The nanobody covered a surface of the RsaL-like HTH domain-containing protein that ran from a loop near the target's N terminus, across a helical stretch rich in arginine and lysine, to the turn just after it.

Target sequence: MARLPNERIAMNTSKSTDKSEPREIRRKLGLNQQQFWSKIGVTQSGGSRYESGRNMPRPVRELLRLVHVEQIDIQRIKREDMDVIEYLKSEESELYKTLKKSAKAKKKTG

Starting nanobody (VHH): QVQLVESGGGLVQPGGSLRLSCAASGFTLDDFWTNWYRQVPGQGLEWVTSISDDGGTDYADSVKGRFTVSRDNPKSTVSLQMNSLKPEDTGVYYCMAFRETGDSPKHWGQGTQVTVSS

Here is the predicted structure of the unmutated complex.
Amino acid sequence: MARLPNERIAMNTSKSTDKSEPREIRRKLGLNQQQFWSKIGVTQSGGSRYESGRNMPRPVRELLRLVHVEQIDIQRIKREDMDVIEYLKSEESELYKTLKKSAKAKKKTG
Amino acid sequence: QVQLVESGGGLVQPGGSLRLSCAASGFTLDDFWTNWYRQVPGQGLEWVTSISDDGGTDYADSVKGRFTVSRDNPKSTVSLQMNSLKPEDTGVYYCMAFRETGDSPKHWGQGTQVTVSS
């Protein structure tokens, strides 16, 4: 069996992604409705209605962005990690810029 | 035996063209969406284009106007016409088929190499 692709898929291909309907985001990830919506606590039937044009409440929109667009594992976010990021941005901004470049370069290696 | 196979990759100079094919064997693509992704060495997968089961298409901004995806359901194939190729298009191209509903497995191809270099 040839090597299978990594499960994570970069979603940085369009600046109109913030205008993309949830159905288009799901399709880019190759997920069915149950797979996509259950990750953010929405039923398949609720998700189907959002894909048909029903407005998403702000909490749902933000979870969809964090989980599917940014692909952040929200269950692993910790306050201390956010505190370090805030510290770097405010007290060590040049180091933060350097670390961002390094993190981007590591994505290139895989 | 169910499989999805890409073909048509190769080496081409900048500005050239290639046509990739994604052929289903052991199943039909009639009700399947097909996505194309690419992977540049040392990077993750990047979404390139999608074609729906009814023929609707969408493209990443980086390939719009240069790439065209199409489907031929009788032949159970999806094709990706790539024109005006750039070195940045270099990578392994994968097709993947899925259904929007039901308990349906994803079918991944093995990948085909595209290299754009002088």

Residues are numbered sequentially along each chain, not by an antibody scheme. All structures and binding effects here were computed, and only experiments could confirm them.

In the starting model, the binder's framework residues Tyr37, Leu45 and Trp108 lay against the target's N-terminal loop. Binder Trp33 and Asn35 in CDR1, and Phe98 and Glu100 in CDR3, gathered around target Arg27. Each trial altered the best design so far, the incumbent, and was compared with it.

Trial 1 combined R99P and E100M, and the modelled interaction got weaker. Binder Arg99 had only grazed target Asn32, but Glu100 had formed salt bridges with target Arg26 and Arg27. Methionine has no charge to offer those arginines, a plausible cost, although the variant could not be placed reliably and the proline may also have mattered.

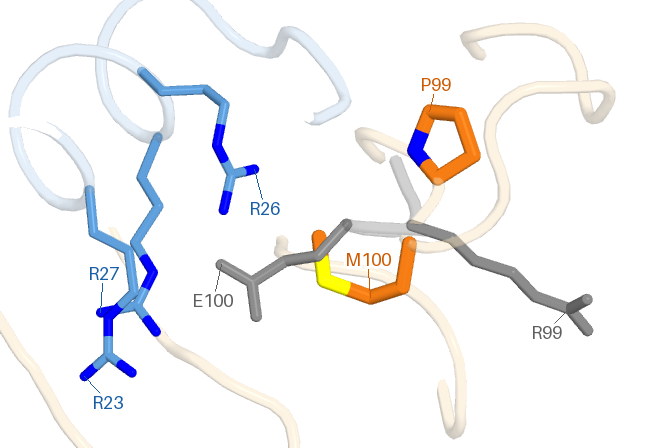
R99P and E100M, laid onto the earlier pose near target Arg23, Arg26 and Arg27, with old side chains gray, new ones orange and target residues blue. These views use one predicted model apiece and draw its polar contacts as dashes; the text counts only contacts that most of the models share.

Trial 2, N35F with E100L, was predicted to bind more weakly. Binder Asn35 had hydrogen-bonded to the backbone of target Arg27. No dependable binding geometry emerged, but these hydrophobic replacements could supply neither that bond nor the salt bridges of Glu100.

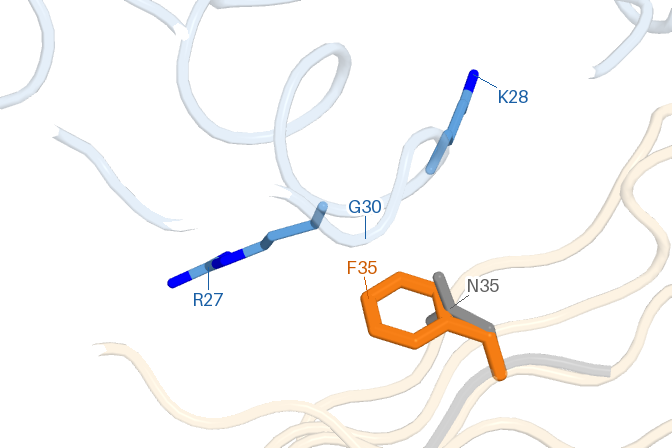
N35F, overlaid on the earlier pose beside target Arg27, Lys28 and Gly30.

In trial 3, F98D and K106I were computed to be unfavorable. Binder Phe98 had rested against target Arg27 and Gly30, while Lys106 had hydrogen-bonded to that glycine's backbone. The variant's placement was uncertain, and losing either the broad ring or the lysine's bond might explain the result.

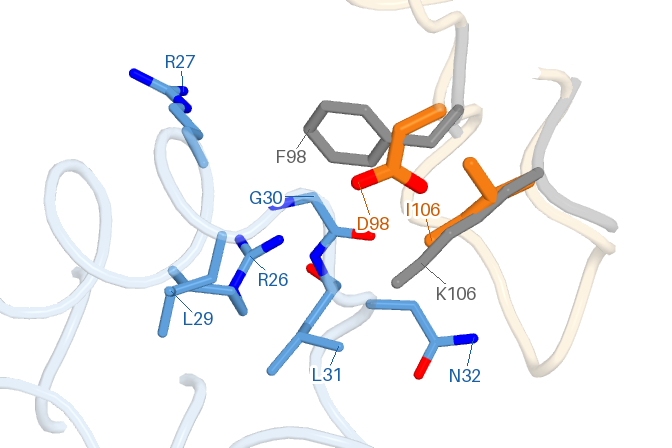
F98D and K106I, overlaid on the earlier pose near target Arg27, Leu29 and Gly30.

Pairing N35D with F98Q in trial 4 weakened the modelled interaction. Both original side chains had touched target Arg27, one through an amide and the other through a ring. Without a trustworthy model of the new complex, their contributions could not be separated, and the starting design remained the incumbent.

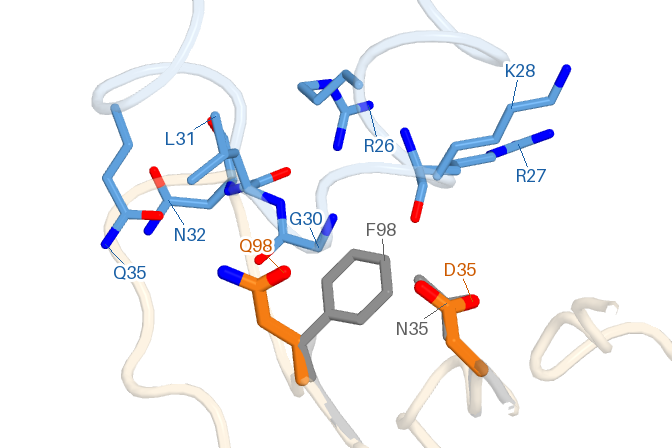
N35D and F98Q, set on the earlier pose near target Arg27, Lys28 and Gly30.

Trial 5, D58N alone, was predicted to bind more tightly. Binder Asp58 in CDR2 had sat close to target Glu24, bringing negative charges together. Asparagine is similar in size but neutral, and it made no persistent contact here, so the gain probably came from relieving repulsion. The change was carried forward.

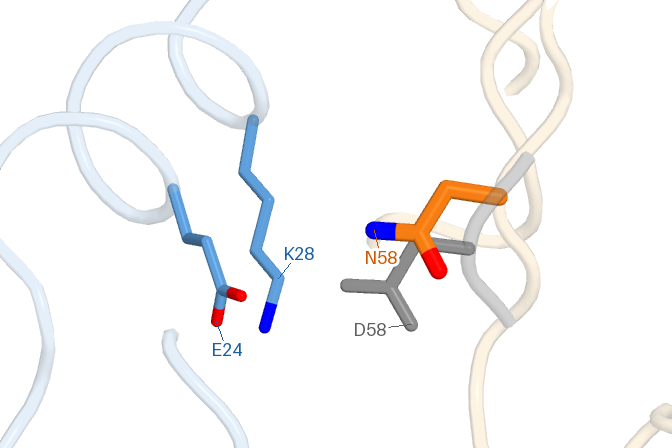
D58N beside target Glu24 and Lys28.

With N35D alone in trial 6, the modelled interaction got much weaker. In the incumbent, binder Asn35 had hydrogen-bonded to the backbone of target Arg27 and Lys28. Asparagine can donate a hydrogen bond to a backbone carbonyl, whereas aspartate cannot and is costly to bury. That explanation remained an inference, because the variant found no reliable placement.

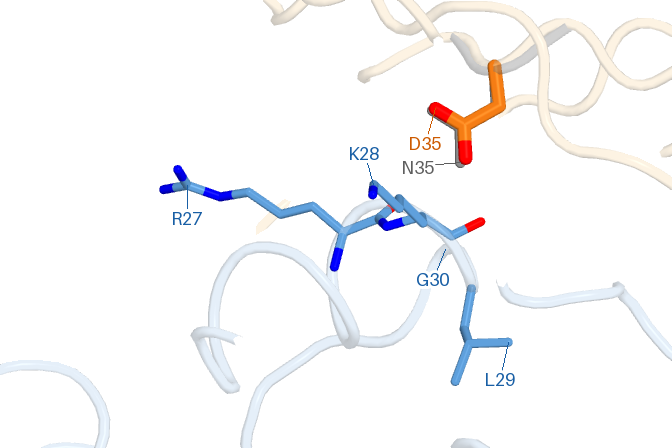
N35D, laid onto the earlier pose beside target Arg27, Lys28, Leu29 and Gly30.

Trial 7 introduced D103P and K106P, which were computed to be favorable and joined the incumbent. Binder Asp103 had lacked a steady partner, and Pro103 only brushed target Asn32. Binder Lys106 had bonded to the backbone of target Leu29 and leaned on Gly30, whereas Pro106 merely skimmed target Gln35. Meanwhile, binder Glu100 lost its packing against target Arg27 but gained a backbone-to-backbone hydrogen bond with target Gln33. The prolines may have stiffened CDR3 in a useful shape, since their own contacts explained little.

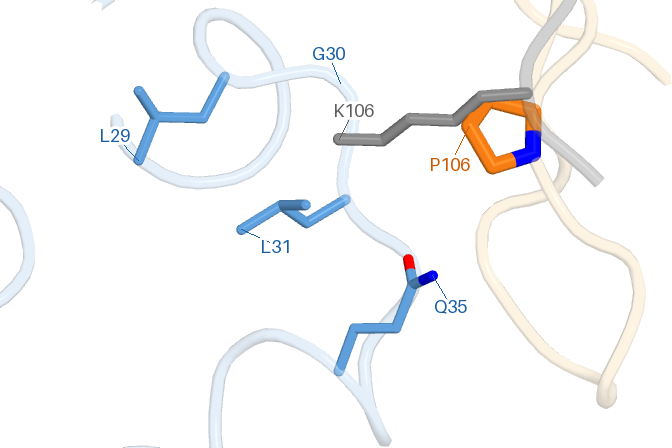
K106P with target Leu29, Gly30, Leu31 and Gln35.

Trial 8, S50R with F98Y, was predicted to bind far more weakly. Binder Ser50 in CDR2 had just reached target Arg27, and Phe98 had nestled against target Arg27, Gly30 and Leu31. A bulky positive side chain beside an arginine could cause repulsion, and tyrosine's hydroxyl might not fit, but the complex was too uncertain to tell.

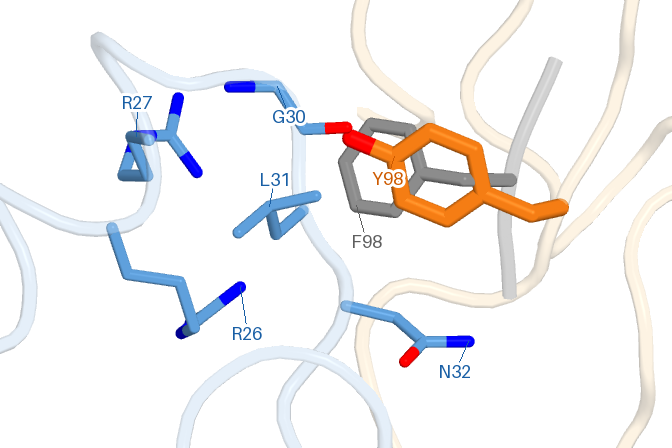
F98Y with target Arg26, Arg27, Gly30, Leu31 and Asn32.

W33F and T101K together strengthened the modelled interaction in trial 9, and both were kept. Binder Phe33 lay against target Arg27 as the larger tryptophan had. Binder Thr101 had only glanced off target Asn32, Gln33 and Gln44, while Lys101 settled against Gln33, perhaps thanks to its longer reach. Elsewhere, binder Gln39 and Asn58 gained hydrogen bonds to target Glu7 and Glu24, respectively, and binder Phe98 traded target Arg27 for Asn32. Neither change could be credited alone.

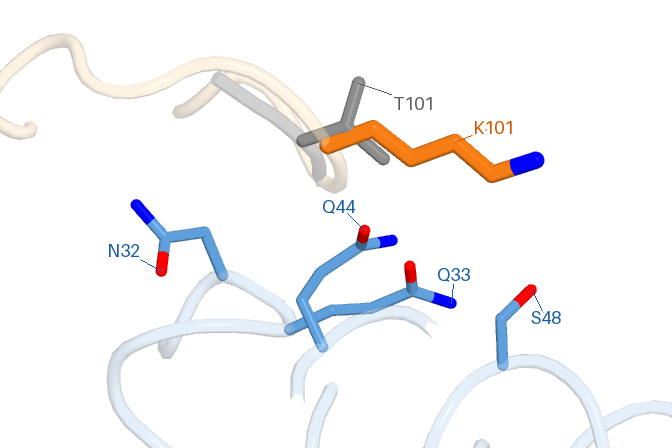
T101K with target Asn32, Gln33, Gln44 and Ser48.

Trial 10, P103E, left predicted binding essentially unchanged. Like the proline, binder Glu103 made only faint contact with target Asn32, and it also brushed target Gln34, while binder Asn58 lost its bond to target Glu24. Position 103 therefore seemed a tolerant edge of the interface. The incumbent kept its proline.

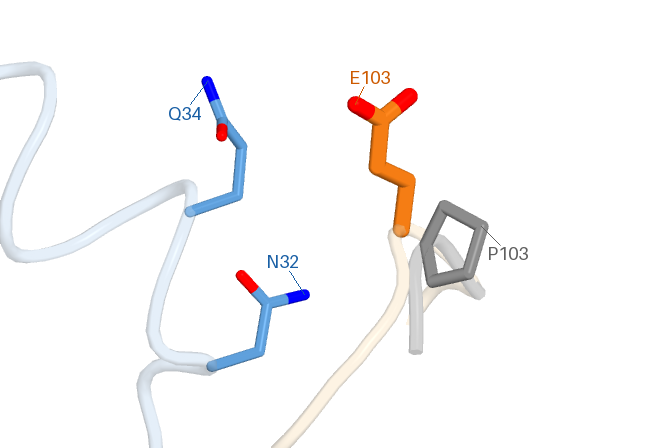
P103E beside target Asn32 and Gln34.

In trial 11, N58K and F98R were computed to be strongly unfavorable. Binder Lys58 rested against target Glu24 without the asparagine's hydrogen bond. Binder Arg98 still met target Asn32 and formed hydrogen bonds to target Gln35 and the Gly30 backbone, but gave up the ring's packing against Gly30 and Leu31. Binder Gln39 also lost target Glu7, and binder Glu100 came near the like-charged target Glu51. The new hydrogen bonds apparently could not repay these costs.

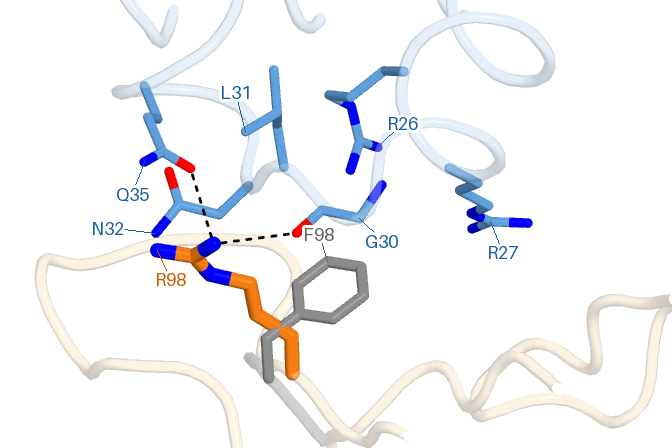
F98R with target Gly30, Leu31, Asn32 and Gln35.

The modelled interaction became much weaker with F98P and G102P in trial 12. Binder Phe98 had covered target Gly30, Leu31 and Asn32, and the backbone of Gly102 had hydrogen-bonded to that asparagine. Proline restricts the backbone and lacks its amide hydrogen, so the loop may have lost its shape along with the aromatic ring, though no clear arrangement was predicted.

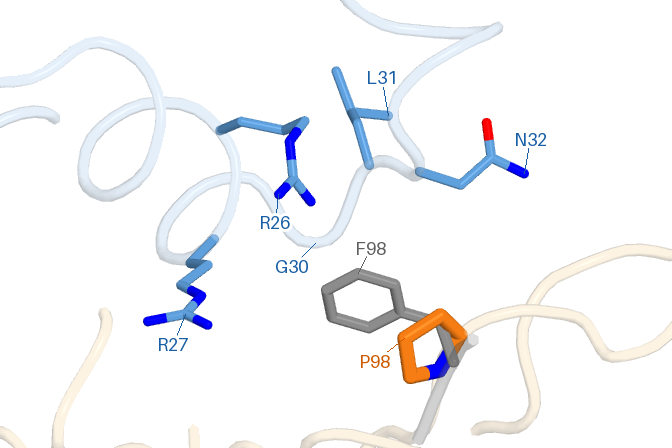
F98P, overlaid on the earlier pose near target Gly30, Leu31 and Asn32.

Trial 13 joined M96L to F98T and was predicted to bind much more weakly. Binder Met96 had pressed against target Gly30, but Leu96 held no lasting contact, and Thr98 scarcely reached target Asn32. The nanobody shifted, loosening the framework's hold on target Pro5, Glu7 and Ile9 and bringing binder Glu100 near target Glu51. The shorter, branched side chains probably left the target's turn poorly covered.

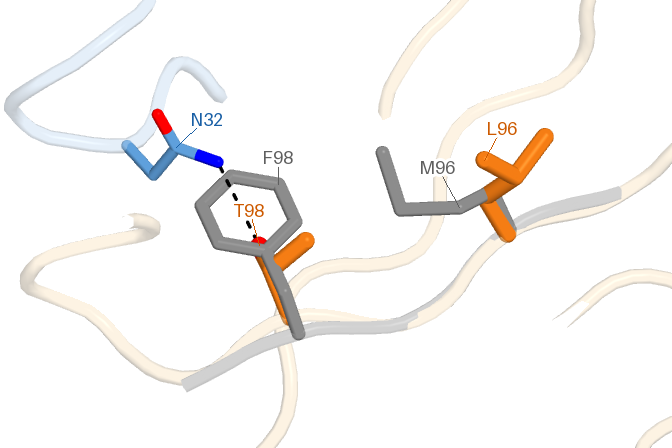
M96L and F98T near target Asn32, with the old binder laid onto the new pose.

F98L and G102D, in trial 14, were computed to be unfavorable. Binder Leu98 retained target Leu31 and Asn32 but lost Gly30, while Asp102 preserved the backbone bond to target Asn32. Binder Leu45, Glu100 and Lys101 lost some packing, and Glu100 again approached target Glu51. Leucine seemed only a partial substitute for the flat ring, though the added negative charge may have contributed.

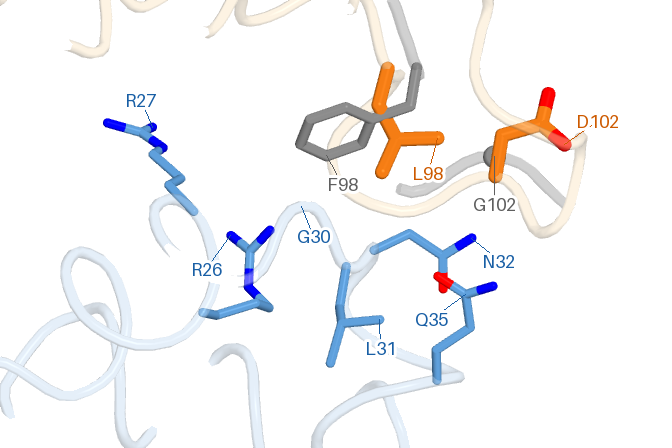
F98L and G102D with target Gly30, Leu31, Asn32 and Gln35.

Trial 15, F98H with K101N, greatly weakened the modelled interaction. Histidine is smaller and more polar than the phenylalanine that had covered the target's turn, and asparagine is shorter than the lysine that had lain along target Gln33. Either could have spoiled the fit, but the variant's contacts were unresolved.

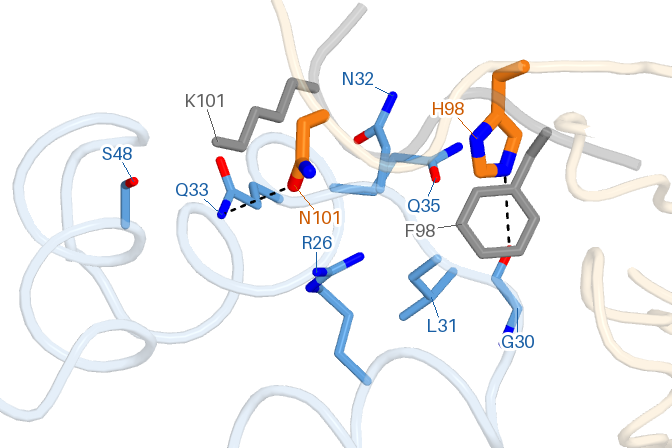
F98H and K101N with target Gly30, Leu31, Asn32 and Gln33.

With F33P alone, trial 16 was predicted to bind far more weakly. Binder Phe33 had supported target Arg27, as tryptophan had earlier. The variant could not be positioned with confidence, but proline probably removed a flat surface suited to arginine and may have distorted CDR1.

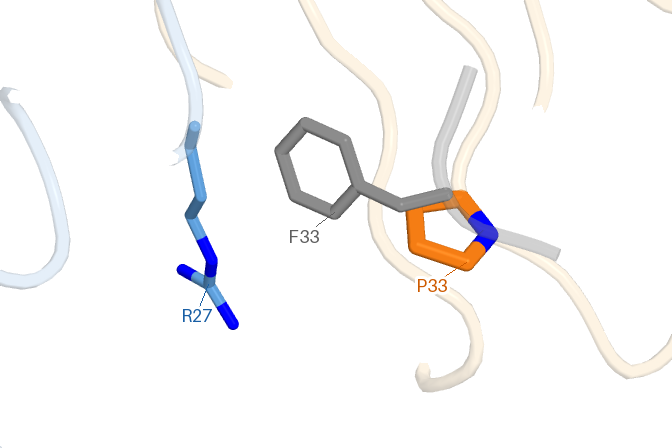
F33P, laid onto the earlier pose beside target Arg27.

The best design overall came from trial 9 and carried W33F, D58N, T101K, D103P and K106P. It was predicted to bind far more tightly than the starting nanobody, with moderate confidence in the modelled interface.

Final sequence: QVQLVESGGGLVQPGGSLRLSCAASGFTLDDFFTNWYRQVPGQGLEWVTSISDDGGTNYADSVKGRFTVSRDNPKSTVSLQMNSLKPEDTGVYYCMAFREKGPSPPHWGQGTQVTVSS

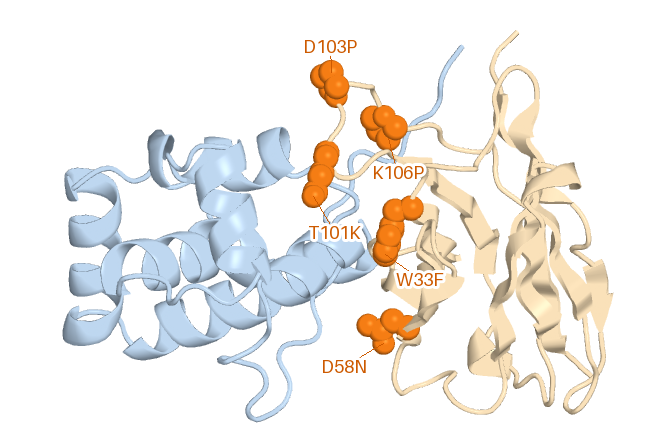
The whole final complex, with the target pale blue, the binder pale orange and side chains that differ from the start as orange spheres.

The predictions favored a binder that surrounded target Arg27 with an aromatic ring at position 33, a neutral hydrogen-bonding amide at 35 and a glutamate at 100, which also paired with target Arg26. They favored phenylalanine at binder position 98, alongside Met96, over the target's turn from Gly30 to Asn32. Every replacement of Phe98 or Glu100 fared worse, although each came with another change. Binder Lys101 and the Gly102 backbone met target Gln33 and Asn32, while framework Tyr37, Gln39, Leu45 and Trp108 held the target's N-terminal loop but were never varied. Neutral asparagine suited binder position 58, and prolines helped as a pair at 103 and 106, although 103 also accepted glutamate. The clearest things to avoid in the binder were aspartate at 35 or 58 and proline at 33.